Designing a small binder against CutA

The surface our binder covers is made of two helical stretches and their neighboring loops on CutA, an archaeal divalent-cation tolerance protein. It mixes aromatic and aliphatic side chains with polar and charged ones.

Here is the target: MTGTVKLIKTTLPGSWKEFEVNIFSQSLLSAGAACVSHSSVVSMYNWDGKVASENEWALEVKVSAMLIDKIVEQISESHPYDIPQILIGDYTTSKGYFDWVENCFHDK

And here is our 65-residue starting minibinder: QDYEFEFNLLPDGQLEILALYISDSPEERARMERAARLALQIARNRGANEAAIRQLEELIRRVQQ

Structure prediction before any mutation:
């Protein structure tokens, strides 16, 4: 019935053009990620005594547990922030989707 | 001035240039160079498409001027 895949969340500056997000995403696919989705979000946080609000691209990366270190390294090396958001979670999914994710990484 | 320097890596290994305006802004040029260098890494990893690689190398040289 089920299997477990990794979901990695990161963000990119909203000032980036979408083609730059697409190239970043393709680099993760090339490293073996099964799927990279992005959306436009507003991130709000406390900074310097004020509430800050920034436009960002939110990325969600679906990947095999076997590749997590490789994908995290790729994100870290390519990321524009010194300390990027990298959140890693486990997700239970259908057998079919699990098999698809596991078959996406390639020996080349 | 907003500049549009945009390209796609196609599945057959070709590079598609969608817009070609290079900013005078050092910050924008650095972003463009970063994107082009990452694309170059991807192209090399997919196997040598020498035309796309040369185009990416030329784009990098242009944004460094």
């Amino acid at each position: 019935m089920t299997g477990t895949v990794k979901l990695i969340k990161t963000t990119l500056p909203g000032s980036w053009k979408e083609f730059e997000v697409n190239i970043f995403s393709q680099s993760l696919l090339s490293a073996g990620a099964a799927c990279v989705s992005h959306s436009s979000v507003v991130s709000m946080y406390n900074w310097d005594g004020k509430v800050a609000s920034e436009n960002e691209w939110a990325l969600e990366v679906k990947v095999s547990a076997m590749l997590i270190d490789k994908i995290v390294e790729q994100i870290s090396e390519s990321h524009p922030y010194d300390i990027p958001q990298i959140l890693i979670g486990d997700y239970t999914t259908s057998k079919g989707y699990f098999d698809w994710v596991e078959n996406c990484f390639h020996d080349k | 001035q907003d500049y549009e320097f945009e390209f796609n890596l196609l599945p057959d290994g070709q590079l598609e240039i969608l817009a070609l305006y290079i900013s005078d802004s050092p910050e924008e040029r650095a972003r463009m160079e970063r994107a082009a260098r990452l694309a170059l890494q991807i192209a090399r990893n997919r196997g040598a498409n020498e035309a796309a690689i040369r185009q990416l190398e030329e784009l990098i040289r242009r944004v460094q001027q």

Every structure and every effect on binding comes from computer prediction, not from measurement. Each step mutates the binder and compares it with the baseline, the best design so far. At the outset, the binder has no reliable position on the target.

We begin with R31M, which pushes predicted binding downward. Methionine replaces a positive charge in the binder's first helix, but neither version docks convincingly, so contacts cannot tell us why. We keep the starting design.

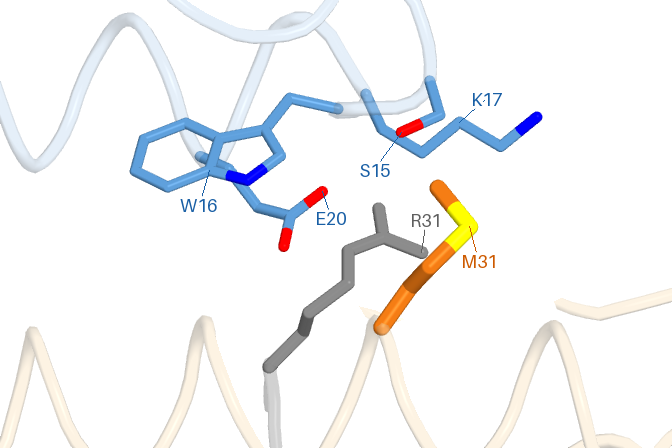
R31M near target W16 and E20, with the old side chain in gray, the new one in orange and the target's residues in blue. In every panel, a dashed line is a polar contact in that particular model; a bond that most other predictions lack is treated as absent in the text.

With L9I, R31N and N45D, the binder is expected to bind more readily. It now takes up a definite position, with N31 grazing target E20 and D45 resting on target S30, while I9, in the first strand, finds no consistent partner. We can't divide the credit, but all three go into the new baseline.

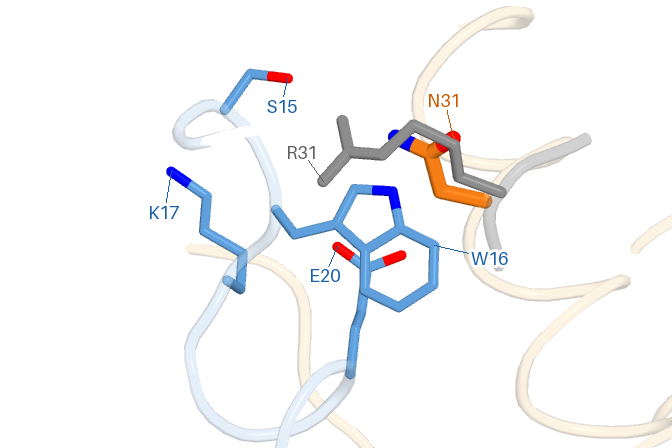
R31N beside target W16, K17 and E20.

Following Y3L, F5Y and L38E, the modelled complex is far less stable, and its arrangement becomes uncertain. The binder's Y3 had touched target K17 and F19 and hydrogen-bonded to E20, which leucine's side chain cannot do. Its F5 lay on target F19 and I23, and its L38 against target I23, F24 and S78. A charge in that largely greasy spot is a plausible culprit, though not an isolated one.

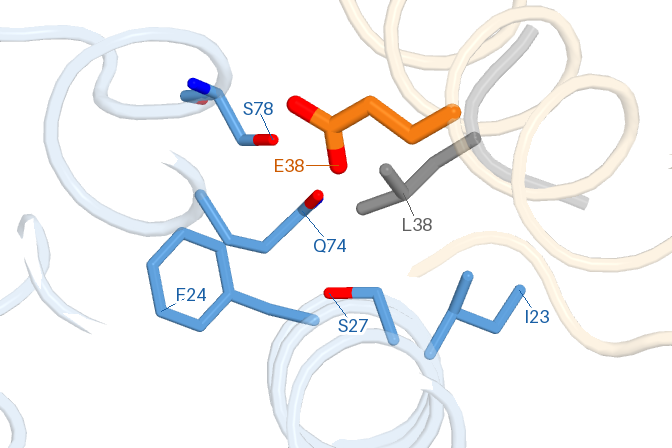
L38E overlaid on the earlier pose, near target I23, F24 and S78.

Predicted binding after E4W is much weaker. This loop glutamate leaned on target F19, and with tryptophan the binder no longer settles. An aromatic neighbor evidently doesn't guarantee a welcome for another ring, and the contacts leave the reason open.

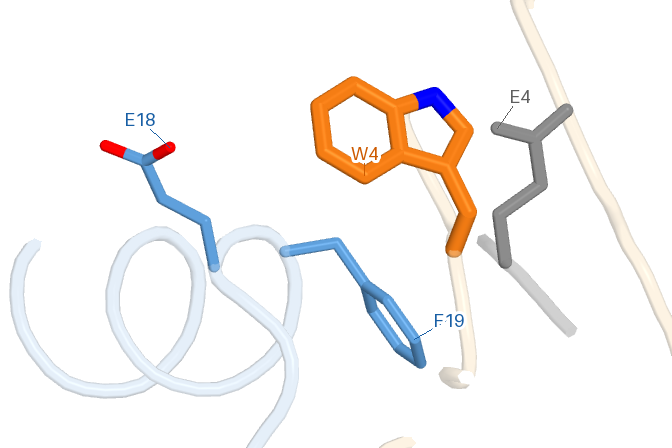
E4W overlaid on the earlier pose, beside target E18 and F19.

Together, F5V, Q41L and I42R push computed binding sharply downward, leaving no dependable pose. Valine removes the ring that lay on target F19 and I23. Leucine cannot make Q41's hydrogen bond to target Q74, and arginine brings a long, charged chain to where I42 met target Q26 and S27. Any of these could hurt, and the baseline stays.

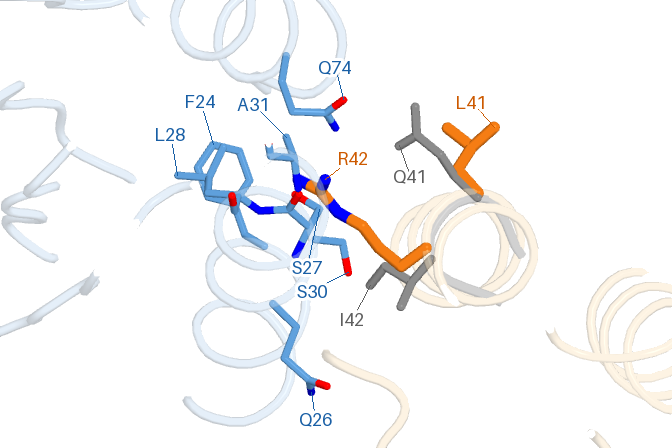
I42R and Q41L overlaid on the earlier pose, near target Q26, S27 and Q74.

Now take F5Y, A35V and A52S: the binder is predicted to bind far more readily. Where A35 only brushed target F19 and I23, V35 nestles against W16, E20 and I23, probably filling space that alanine left empty. Y5 keeps target F19 but loses I23, and position 52, in the second helix, makes no lasting contact either way.

The interface shifts, too. The binder's E6 and F7 gain contact with target F19, and its N31 hydrogen-bonds to target W16. Its D2 gives up a salt bridge with target K17, and its Y3 lets go of target F19 and E20. Valine is an appealing explanation, but it isn't tested alone. We carry all three mutations forward.

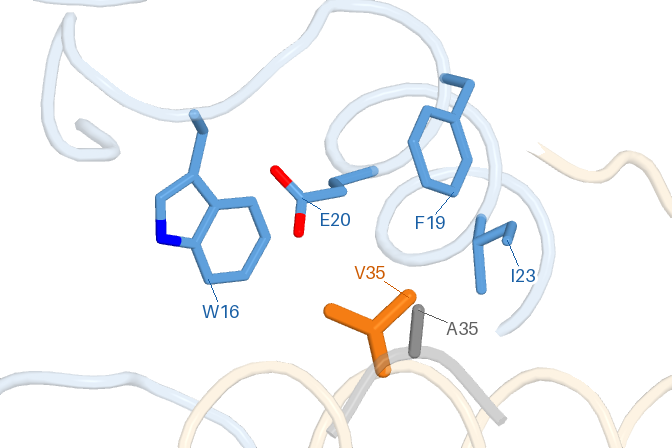
A35V among target W16, F19, E20 and I23.

Following Y5M, L38I and A39Y, the complex is expected to be much less stable, with no clear docking. Y5's ring had rested on target F19, L38 on target F24 and S78, and A39 on target I23. Tyrosine may be too big for alanine's place, though the lost ring or isoleucine's different branching could also matter.

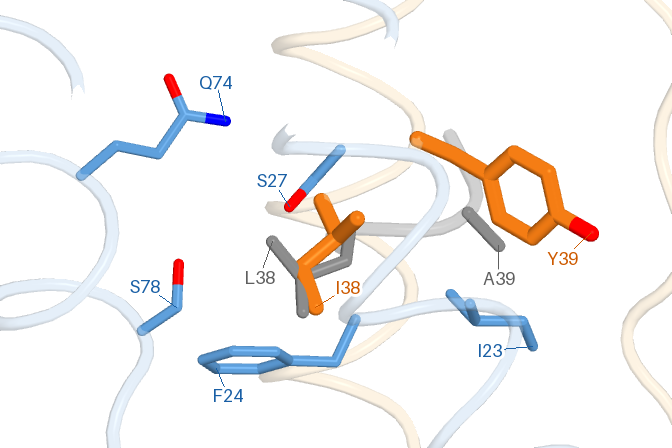
L38I and A39Y near target I23, F24 and S78.

Modelled binding after E6V, F7M and R34Y is far weaker, and the pose is again uncertain. E6 and F7 both touched target F19, with F7 also reaching I23. R34 stretched across target W16, S78, H79 and P80 and hydrogen-bonded to the H79 backbone, a reach that a rigid tyrosine is unlikely to copy. The baseline holds.

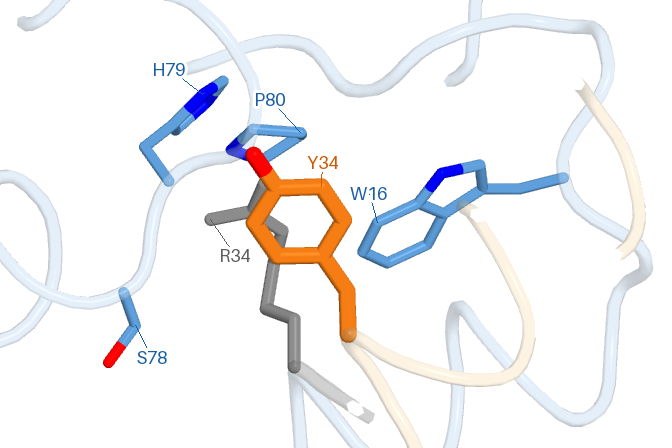
R34Y near target W16, S78, H79 and P80.

Basically, I9F pushes predicted binding a long way down. Isoleucine only skimmed target Q26, whereas phenylalanine presses on I23 and Q26, and the binder's Y5 gains packing and a hydrogen bond with target E20. But the binder's R34 loses both its packing and its hydrogen bond with target H79. Perhaps the larger ring nudges the binder out of place, gaining contacts at the expense of more valuable ones.

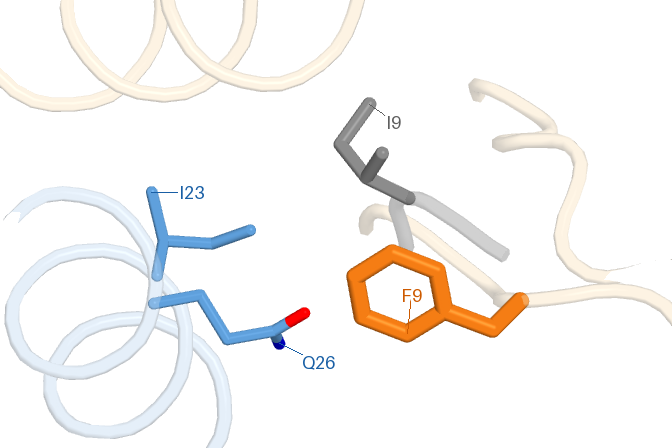
I9F beside target I23 and Q26, with the old binder overlaid on the new pose.

With F7T, the binder is expected to bind much less readily. Phenylalanine covered target F19 and I23, while the small, polar threonine hardly reaches them. This mutation comes alone, so we can infer that covering this hydrophobic patch matters.

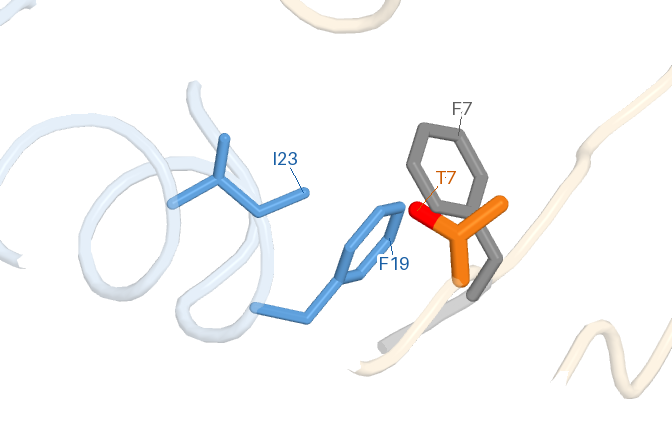
F7T next to target F19 and I23.

Following F7L, N8F and R46I, the computed complex is far less stable. Leucine keeps target I23 but loses F19. F8 fails to keep even asparagine's light touch on target F19, and I46 drops arginine's hydrogen bond to target Q26. The binder's I9 now leans on that glutamine, apparently without making up the loss. We keep the baseline.

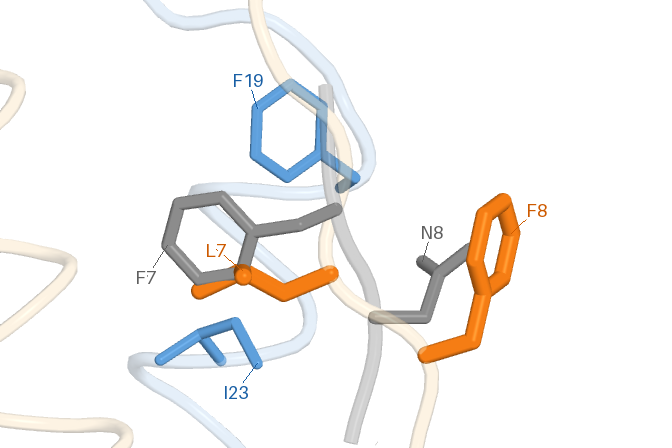
F7L and N8F near target F19 and I23.

Predicted binding after I42V is stronger. One carbon smaller, valine gives up target I23 but stays on Q26 and S27. The binder's I9 gains a backbone hydrogen bond to target Q26, and its R46 switches from hydrogen bonding to packing against the same residue. The trim may let strand and helix sit more comfortably around that glutamine. This becomes the baseline.

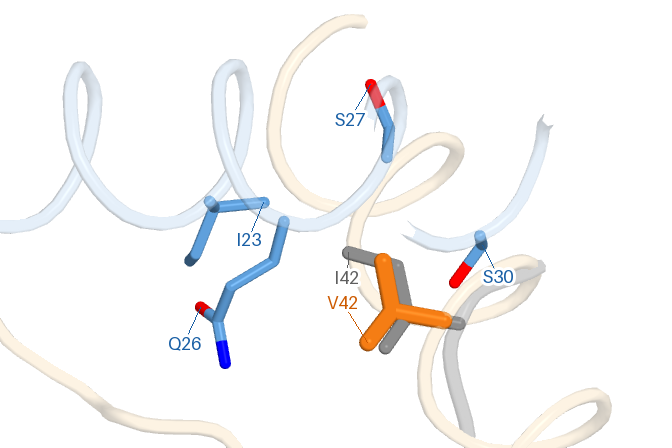
I42V among target I23, Q26, S27 and S30.

Next, I9L pushes modelled binding downward. The backbone hydrogen bond to target Q26 fades to a glancing contact, and the binder's R46 returns from packing to hydrogen bonding there. Its R34 also loses target S78, and its L38 loses target S27. Leucine is the same size as isoleucine, so shape probably matters: branching next to the backbone tends to suit a strand. I9 stays.

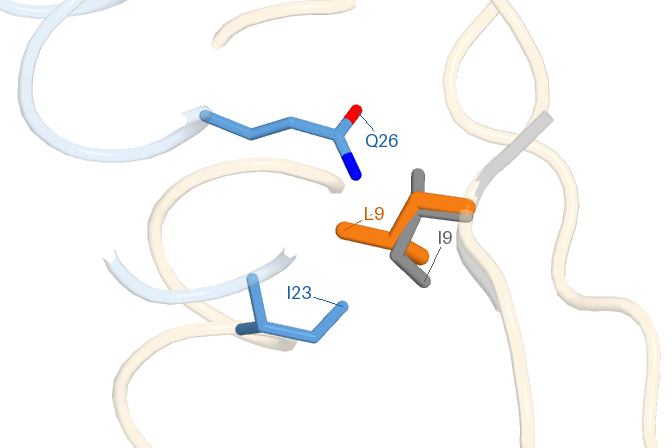
I9L beside target I23 and Q26.

With E6R, L38A and D45S, the binder is predicted to bind far less readily and has no settled position. The charge reverses beside target F19, and alanine cannot span target F24, S27 and S78 as leucine did. Serine shortens the side chain that touched and hydrogen-bonded to target S30. We can't separate these effects.

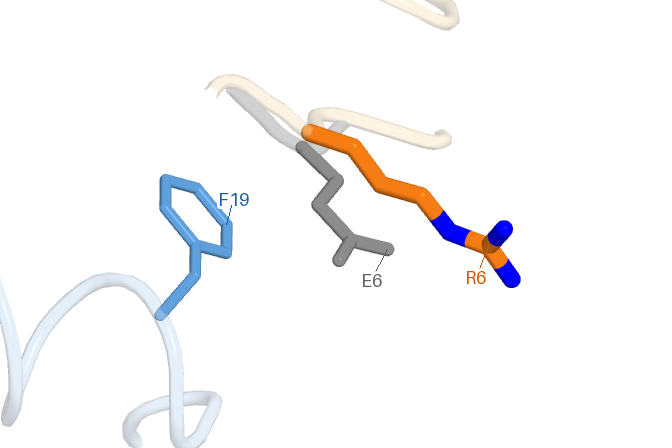
E6R overlaid on the earlier pose, beside target F19.

Following R34E, the modelled complex is much less stable and loses its defined arrangement. Arginine lay along target W16, S78, H79 and P80 while hydrogen-bonding to the H79 backbone. Glutamate is shorter, negative and unable to donate that bond, so arginine's reach and polar tip may both be important.

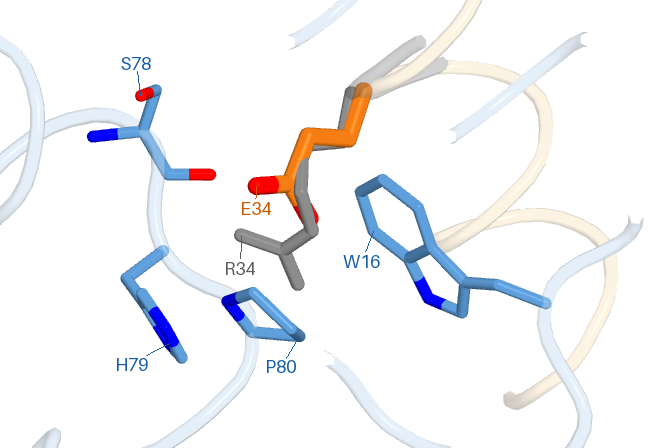
R34E overlaid on the earlier pose, near target W16, S78, H79 and P80.

Expected binding after N31M is weaker. Methionine lies against target W16 and E20 but cannot keep asparagine's hydrogen bonds to them. The binder's Y5 gains a hydrogen bond to target E20, yet its R34 loses packing on target S78 and H79, and its V35 loses target W16. A compact polar residue seems to seat this part of the helix better, and we keep N31.

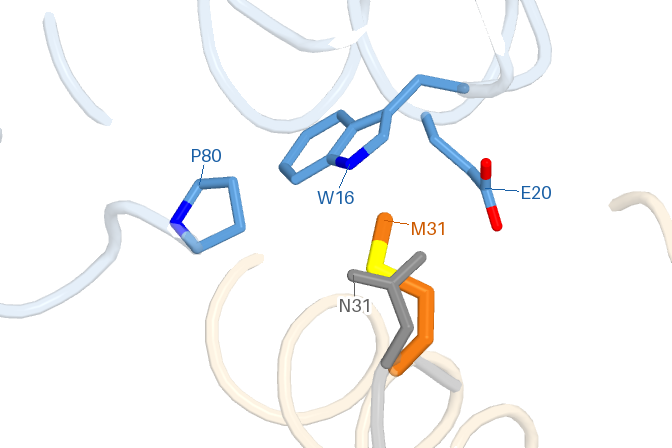
N31M near target W16, E20 and P80.

Together, F7W, I9H and A39K push predicted binding steeply downward, with no trustworthy pose. They enlarge the ring on target F19 and I23, replace the isoleucine whose backbone bonded to target Q26, and put a long, charged chain where alanine met target I23. Crowding is plausible, but no single cause is established.

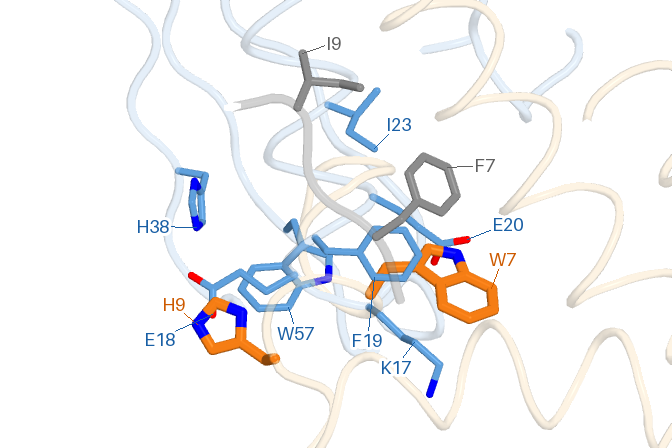
F7W and I9H overlaid on the earlier pose, near target F19, I23 and Q26.

The best design is therefore the baseline reached with I42V, carrying F5Y, L9I, R31N, A35V, I42V, N45D and A52S. Its computed interface is confident, and it is predicted to bind far better than the start.

Here is its sequence: QDYEYEFNILPDGQLEILALYISDSPEERANMERVARLALQVARDRGANEASIRQLEELIRRVQQ

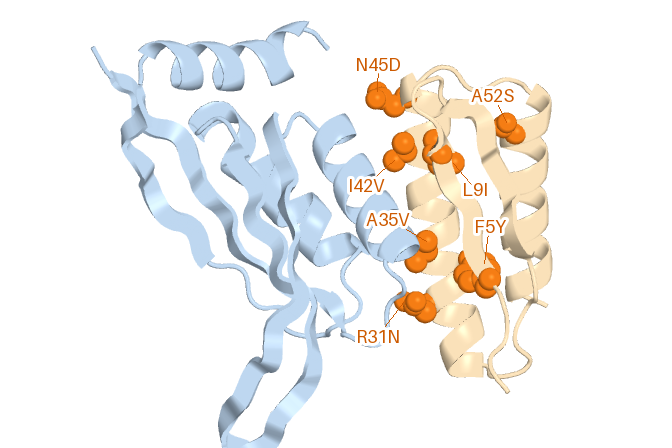
The final complex, with the target in pale blue, the binder in pale orange and side chains that differ from the start as orange spheres.

So what does this target want? The predictions favor a strand and a helix sharing the hydrophobic patch around target F19, I23 and F24. On the binder's strand, that means phenylalanine at 7, with Y5 and E6 also on target F19, and isoleucine at 9, its backbone bonded to target Q26. On the helix, they favor compact nonpolar residues: V35, L38, A39 and V42, although only valine at 42 is supported by a single mutation.

Around that core, they favor a long arginine at 34 reaching the target's H79 backbone and a short hydrogen-bonding asparagine at 31 for target W16 and E20. The binder's Q41, D45 and R46 meet target Q74, S30 and Q26 respectively, though their separate worth is untested.

The predictions argue against a small polar residue at 7, leucine or phenylalanine at 9, methionine at 31, a negative charge at 34 and tryptophan at 4. Less certainly, they discourage charge or extra bulk in the helix's nonpolar core. On this surface, a close fit appears to count for more than a bigger side chain.